The target was the endoribonuclease YbeY from a Chloroflexota bacterium: MTPVVVQISRWGPAALASGVDLERLRRTLQTGARLTEVRQDALTVLTLTSDDHVREYNRRYRGIDEPTDVLAFASQERPKDQRFQAPPGTEHWLGDIVISLQRARAQARAAGHPVEEELRMLAVHGFLHLLGYDHANDADERRMTALTQRILEAG

The starting design was an 86-residue minibinder: SNPNEFIKDLSENIEVIVEFGGPTEKHLQLFKNHTKKMADIFFGAKLEKAKSPEDKKDIRRRKKKVMKAIEKLFKEAFKALRKKNQ

This is the structural model for those sequences.
Amino acid sequence: MTPVVVQISRWGPAALASGVDLERLRRTLQTGARLTEVRQDALTVLTLTSDDHVREYNRRYRGIDEPTDVLAFASQERPKDQRFQAPPGTEHWLGDIVISLQRARAQARAAGHPVEEELRMLAVHGFLHLLGYDHANDADERRMTALTQRILEAG
Amino acid sequence: SNPNEFIKDLSENIEVIVEFGGPTEKHLQLFKNHTKKMADIFFGAKLEKAKSPEDKKDIRRRKKKVMKAIEKLFKEAFKALRKKNQ
């Protein structure tokens, strides 16, 4: 069994995903799962899609009617100081990561790097949020940043 | 090119990539459920922007076609996974 199963789906016009290596994105997240020692048999799904799709998802599940670059929806609330534990019958579902390709492309252009690099950064960011990492304080931010760099460099 | 993948063009602008070489049947069922949820949201967004009853009817027809394609895709993926696990 693999430690985490990463599945990918793409929605919206094919041209929106032009120049994106989906297999590299999968490998990046699998590296992240390995380096963070996520429990076995978990599934995460990375969805690359349009602003409208992200906006509707955000509206339905967070009550915010705004587009955003990335959403991460964990399967459960993660208690502090505890290893990830899924409720019975959901232990295989880690959560999903949903990325707006339009926003990723705009951000990549503004930053002066390829869209694939931006997507890898967004995907890792979303993945770490699924695991309960956040920016609640400076120490958490430094740890998340360092881990992000390790994952991007390794994978 | 991953030899353990199905890639299906469910409609003009929707591709779902199913890897069956790593997941269990439980993983595959979760991914199917997720794919159907994403389709519902995708077409929901289109319905919110639709201007006429004719456009809404077309969107609902396309949604039904995509839902059937999702069922077919995952039926094939489950069959392939079960053969691999024999």

The site combined a target strand running through Q7, I8 and R10, a neighbouring surface formed by W11, L43, V45 and W93, and a helix carrying H53, Y57 and R60. The binder's second strand paired with the target strand, and its first helix lay across the rest. All structures and binding effects here were model predictions, and experiments might show otherwise.

## Candidate 1: E15D and T35Y

Binder E15 had made backbone and salt-bridge contacts with target R10, while T35 grazed target W11. On this prediction, the pair would weaken binding. Y35 hydrogen-bonded to target Q7, but D15 lost R10 and the strand pairing at target I8 disappeared. The shorter acid or the bulky tyrosine may have disturbed the strand.

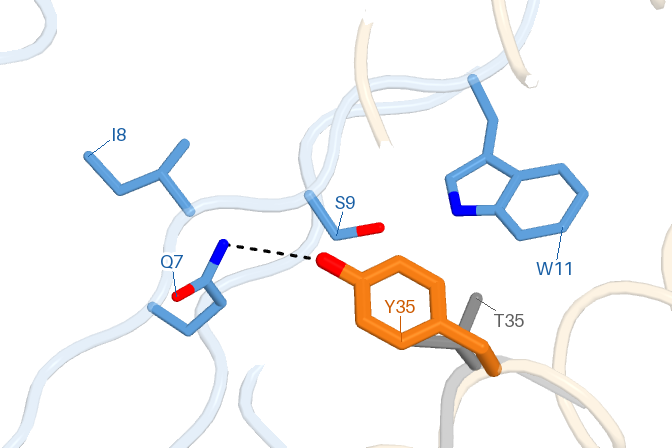
T35Y near target Q7, S9 and W11, with the old side chain gray, the new one orange and target residues blue. These views use one predicted model apiece and draw its polar contacts as dashes; the description keeps to bonds found in a majority of the models.

## Candidate 2: K37R and E48R

Binder K37 had touched target Y57 and Y61, hydrogen-bonding to the former, and E48 had brushed target E56. The variant performed on par with the current lead in the model. R37 formed a salt bridge with target D96, and R48 with target E56 and D65. Lost tyrosine contacts and the like charge of nearby target R59 may have offset these gains.

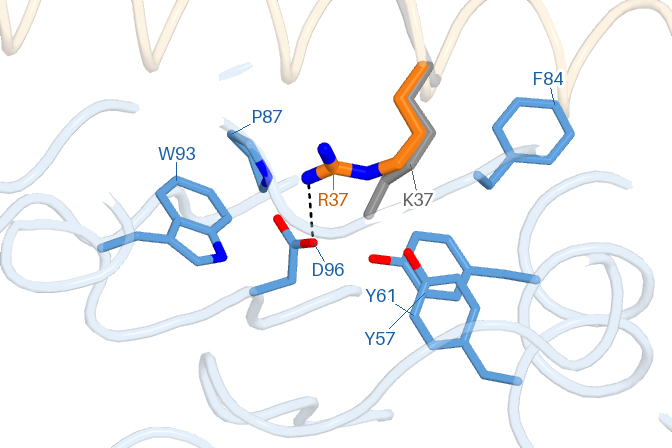
K37R among target Y57, Y61, W93 and D96.

## Candidate 3: E19S and L30K

Binder E19 had bonded to target Q7 and paired with R26; L30 had rested against target L43, H92 and W93. The substitutions were predicted to be binding-neutral. S19 made a backbone bond to target V6, and K30 kept only L43. New contacts from binder V16 and F31 perhaps compensated.

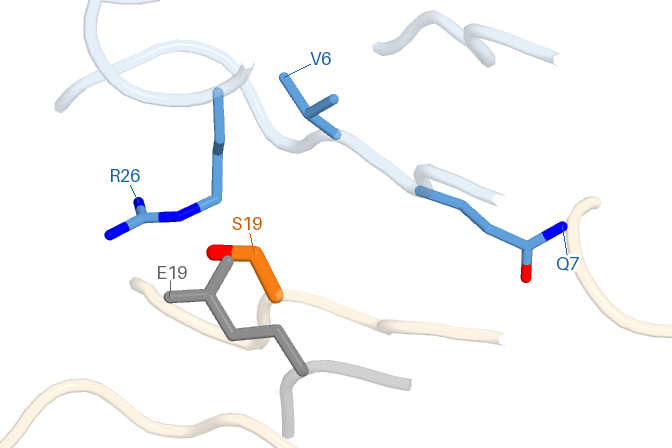
E19S beside target V6, Q7 and R26.

## Candidate 4: I41D and F42Y

Binder I41 had lain along the target helix from H53 to Y61, with F42 against target W11 and H53. Modelled binding was diminished. The binder moved, D41 made polar contacts with target R60 and Y61, and Y42 left W11 and bonded to target D52. Polar pairing was probably a poor exchange for the nonpolar packing.

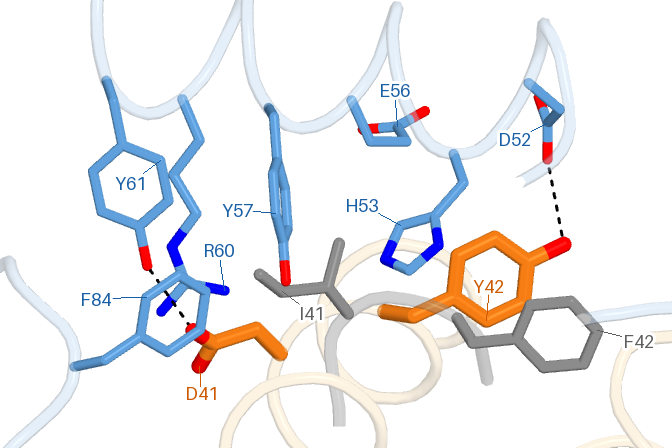
I41D and F42Y near target D52, H53, R60 and Y61.

## Candidate 5: I41A and F42W

These substitutions revisited the binder pair that covered target W11 and the H53 helix. On this prediction, binding would be no different. A41 retained only target E56 and Y57, while W42 held W11 and H53 and added target G12. The larger ring may have made up for the smaller neighbour.

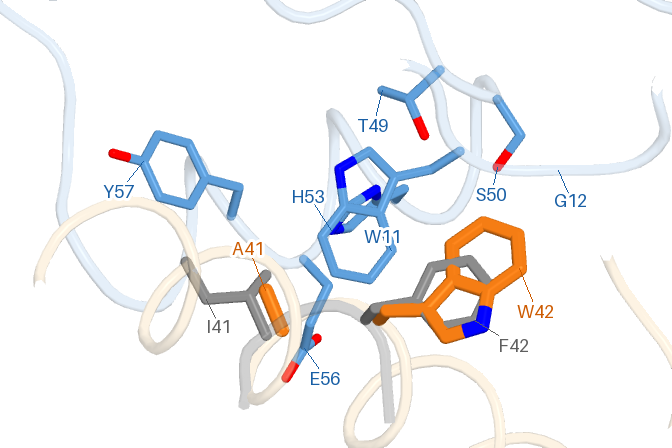
F42W and I41A near target W11, G12, H53 and Y57.

## Candidate 6: L30F and F42Y

Binder L30 had contacted target L43, H92 and W93, and F42 target W11 and H53. The variant matched the current lead in predicted binding. F30 reached target F84, A86 and P87, and Y42 kept the phenylalanine's partners. Lost hydrogen bonds to target Q7 and D41 may have cancelled the extra packing.

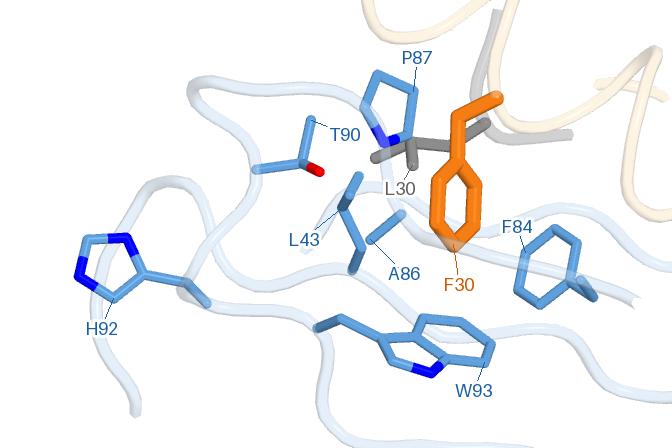
L30F among target L43, F84, P87 and W93.

## Candidate 7: I17S and F42S

Binder I17 had paired with the backbone of target I8 and touched L22; F42 had sat against target W11 and H53. The result was a large predicted loss for binding. The binder repositioned, losing backbone bonds to target I8 and R10, although S42 still touched W11 and H53. Removing two large hydrophobic side chains probably left too little buried surface.

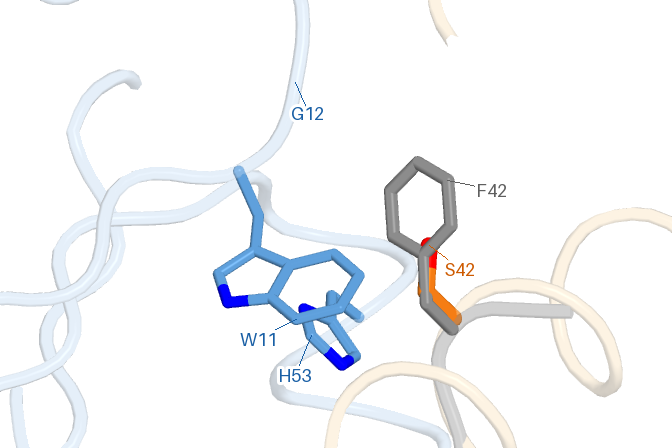
F42S beside target W11, G12 and H53.

## Candidate 8: E19N and H34N

Binder E19 had engaged target Q7 and R26, while H34 had touched target V45 and W93 and hydrogen-bonded to D96. Computed binding was essentially unaffected. N34 preserved those partners, suggesting that an amide could stand in for histidine here. N19 had no lasting contact and binder E15 lost its backbone bond to target R10, so the contacts did not fully explain the tie.

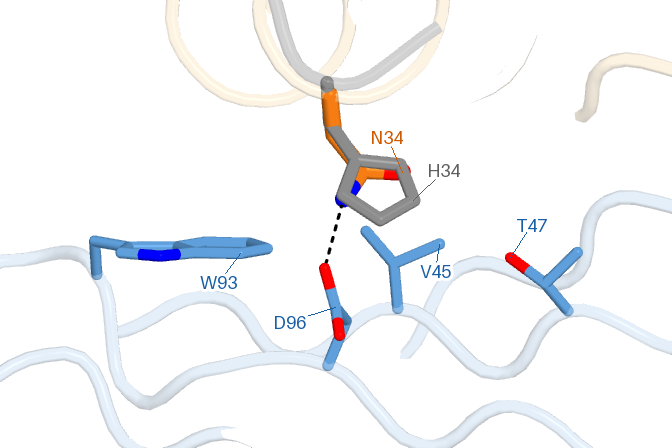
H34N near target V45, W93 and D96.

## Candidate 9: E19N and G21E

Binder E19 had contacted target Q7 and R26, whereas loop residue G21 had no regular partner. On this prediction, the pair would strengthen binding, and it became the current lead. N19 kept the backbone bond to Q7 and rested against R26, while E21 made no persistent contact. The contacts offered no clear reason for the gain, and neither substitution was tested alone.

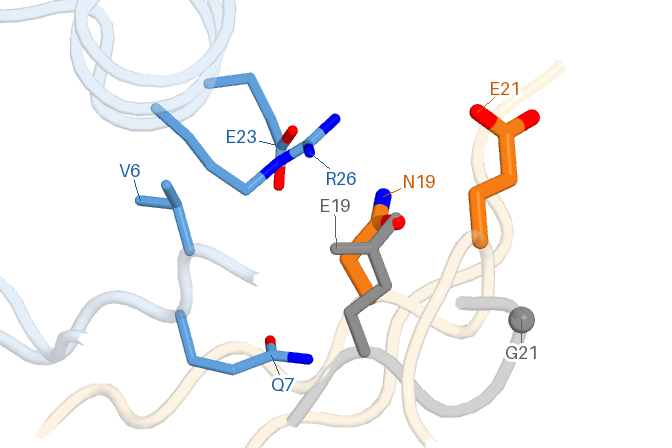
E19N and G21E near target Q7, E23 and R26.

## Candidate 10: F31Y and F42Y

Binder F31 had touched target Q7 and V45, and F42 target W11, G12 and H53. The variant performed worse than the current lead in the model. Y42 kept its partners, but Y31 lost Q7, the binder shifted and its N13 left target G12. Since F42Y had appeared in a neutral candidate, the hydroxyl at 31 was the likelier, though unproven, cause.

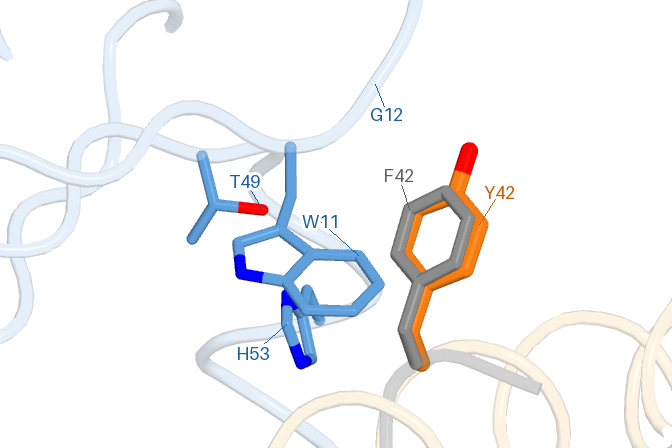
F42Y beside target W11, G12 and H53.

## Candidate 11: H34N and K37R

Binder H34 had hydrogen-bonded to target D96, and K37 to target Y57. Together the substitutions were a predicted loss for binding. Both N34 and R37 engaged D96, leaving the Y57 bond unreplaced, and binder H27 lost target L43. Each had appeared in a neutral candidate, so they may have competed for D96, or their earlier partners may have masked a cost.

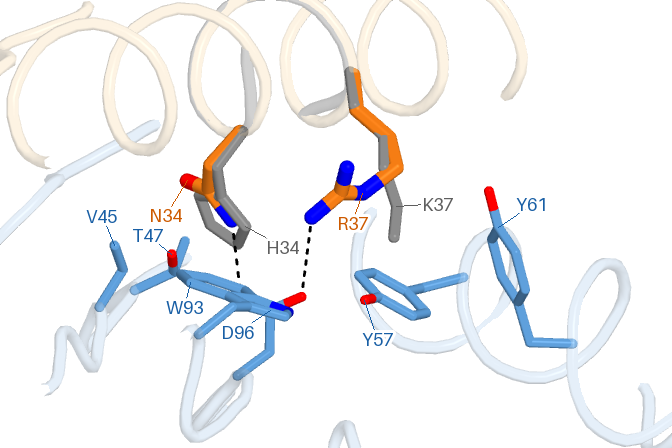
H34N and K37R near target Y57, W93 and D96.

## Candidate 12: E15Q and A45F

Binder E15 had held target R10, and A45 had sat against target D52 and E56. Expected binding was diminished. Q15 lost R10, F45 found no new partners, and binder K49 lost its salt bridge to D52. Removing the charge at 15 or crowding the acidic patch could each have contributed.

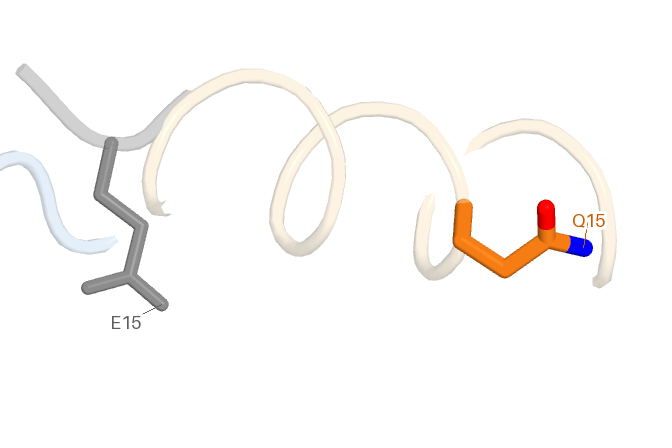
E15Q, with the old binder overlaid on the new pose and no target residue close enough to draw.

## Candidate 13: N2W and N19G

Binder N2 had no consistent target contact, while N19 had touched target Q7 and R26. On this prediction, binding would be weaker. W2 settled against target W11 and G12, which binder I14 and N13 vacated, and G19 lost its partners. The tryptophan may have displaced the strand, or glycine may have loosened it.

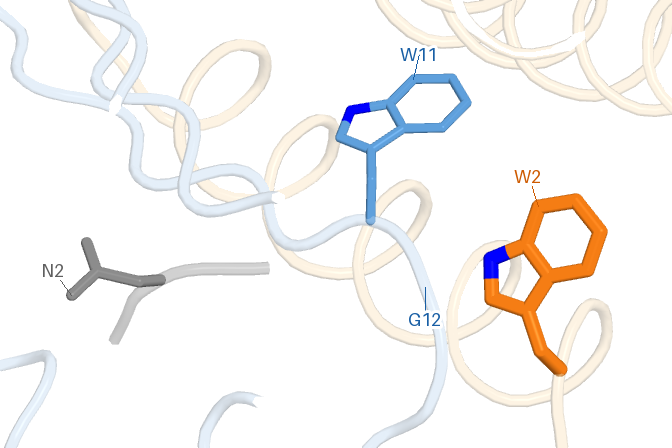
N2W near target W11 and G12, with the old binder overlaid on the new pose.

## Candidate 14: E12D and A39L

Binder E12 had skimmed target G12, and A39 had touched target W11. The variant fell below the current lead in predicted binding. L39 still met W11, but D12 had no partner and backbone bonds to target R10 and G12 vanished. Leucine may have been too large for this spot, though the loop substitution could also have mattered.

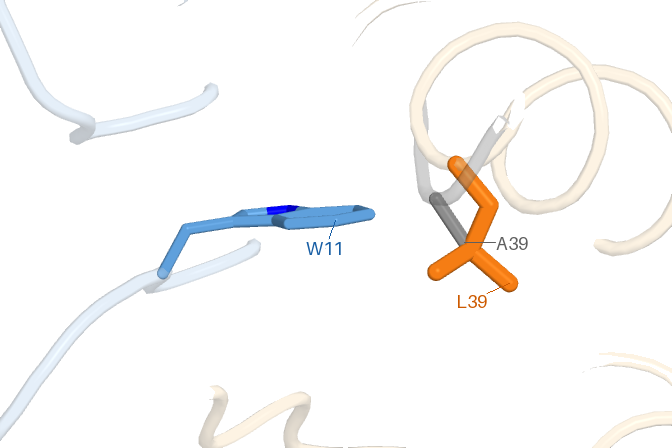
A39L against target W11.

## Candidate 15: G22F and F42I

Binder G22 had just reached target V5, while F42 had contacted target W11, G12 and H53. The pair was a large computed loss for binding. F22 touched target V5 and Q7, but I42 lost G12 and the backbone bond to H53, and pairing at target R10 broke. A branched side chain probably replaced the flat ring poorly, and losing glycine may have strained the loop.

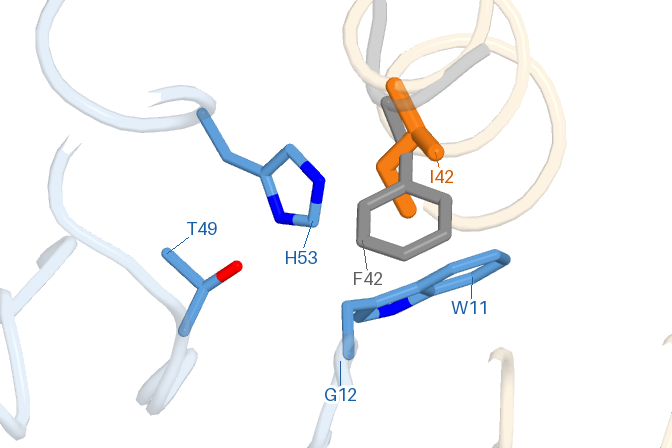
F42I near target W11, G12 and H53.

## Candidate 16: E12I and I41K

Binder E12 had lightly touched target G12, and I41 had lain against target H53, E56, Y57 and R60. Predicted binding was sharply diminished. The model could not place the binder reliably, so no new contacts could be read. A positive charge near R60 was one plausible cause.

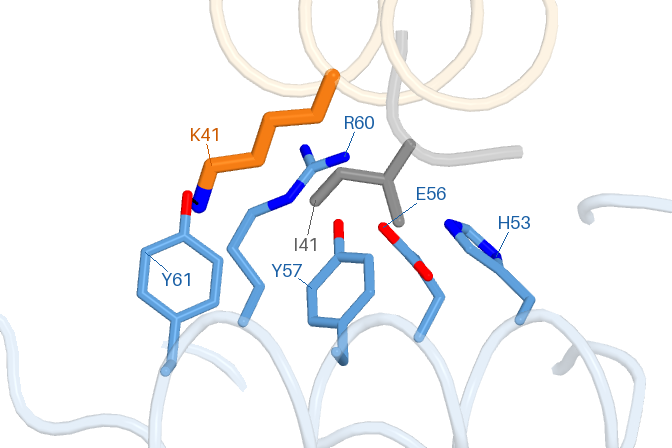
I41K near target H53, E56, Y57 and R60.

## Candidate 17: N13G and P23L

Binder N13 had hydrogen-bonded to target R10 and G12 and touched P13; binder P23 had grazed target V5 and Q7. On this prediction, binding would be stronger, and the variant became the current lead. G13 kept only the backbone bond to G12, and L23 remained marginal. The contacts did not explain the gain, though either substitution might have eased loop geometry.

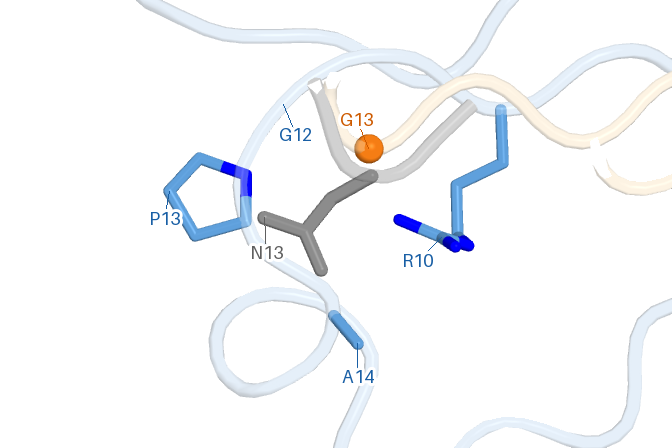
N13G beside target R10, G12 and P13.

## The resulting design

The best design overall, candidate 17, carried N13G, E19N, G21E and P23L: SNPNEFIKDLSEGIEVIVNFEGLTEKHLQLFKNHTKKMADIFFGAKLEKAKSPEDKKDIRRRKKKVMKAIEKLFKEAFKALRKKNQ

Its predicted binding was far better than that of the starting design, with a confidently modelled interface in which binder E21 now formed a salt bridge with target R26.

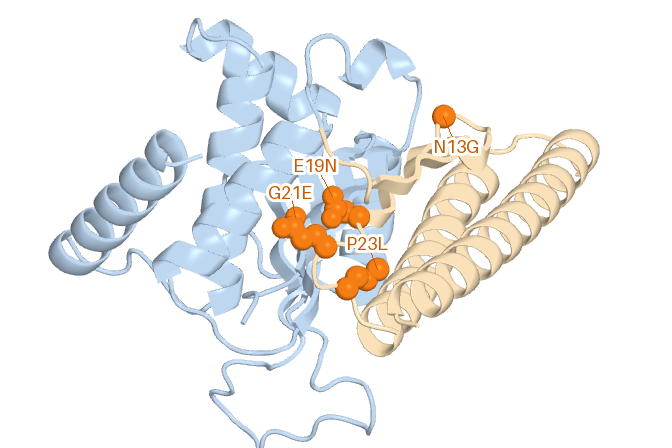
The final complex, with the target pale blue, the binder pale orange and side chains that differ from the start as orange spheres.

Because substitutions came in pairs, single-position preferences remained inferences. The predictions favored a binder strand paired with target Q7 through G12, with glutamate at 15 facing target R10 and hydrophobic I14 and I17 against target W11 and L22. Both gains came from substitutions in and around the loops flanking that strand.

Along the binder helix, the predictions favored an aromatic ring at 42 against target W11 and H53, an uncharged residue at 41, phenylalanine at 31 and small side chains at 39 and 45. Binder M38, never varied, sat centrally among target W11, T47, Y57 and V98. Around this core, the best design kept a hydrogen-bonding residue at 34 for target D96, K37 for target Y57, and D40 and K49 for target R60 and D52.

The predictions argued against charge at binder position 41, non-aromatic residues at 42, replacing E15, and added bulk that pushed the strand away from target W11. New salt bridges or extra packing did not by themselves improve predicted binding.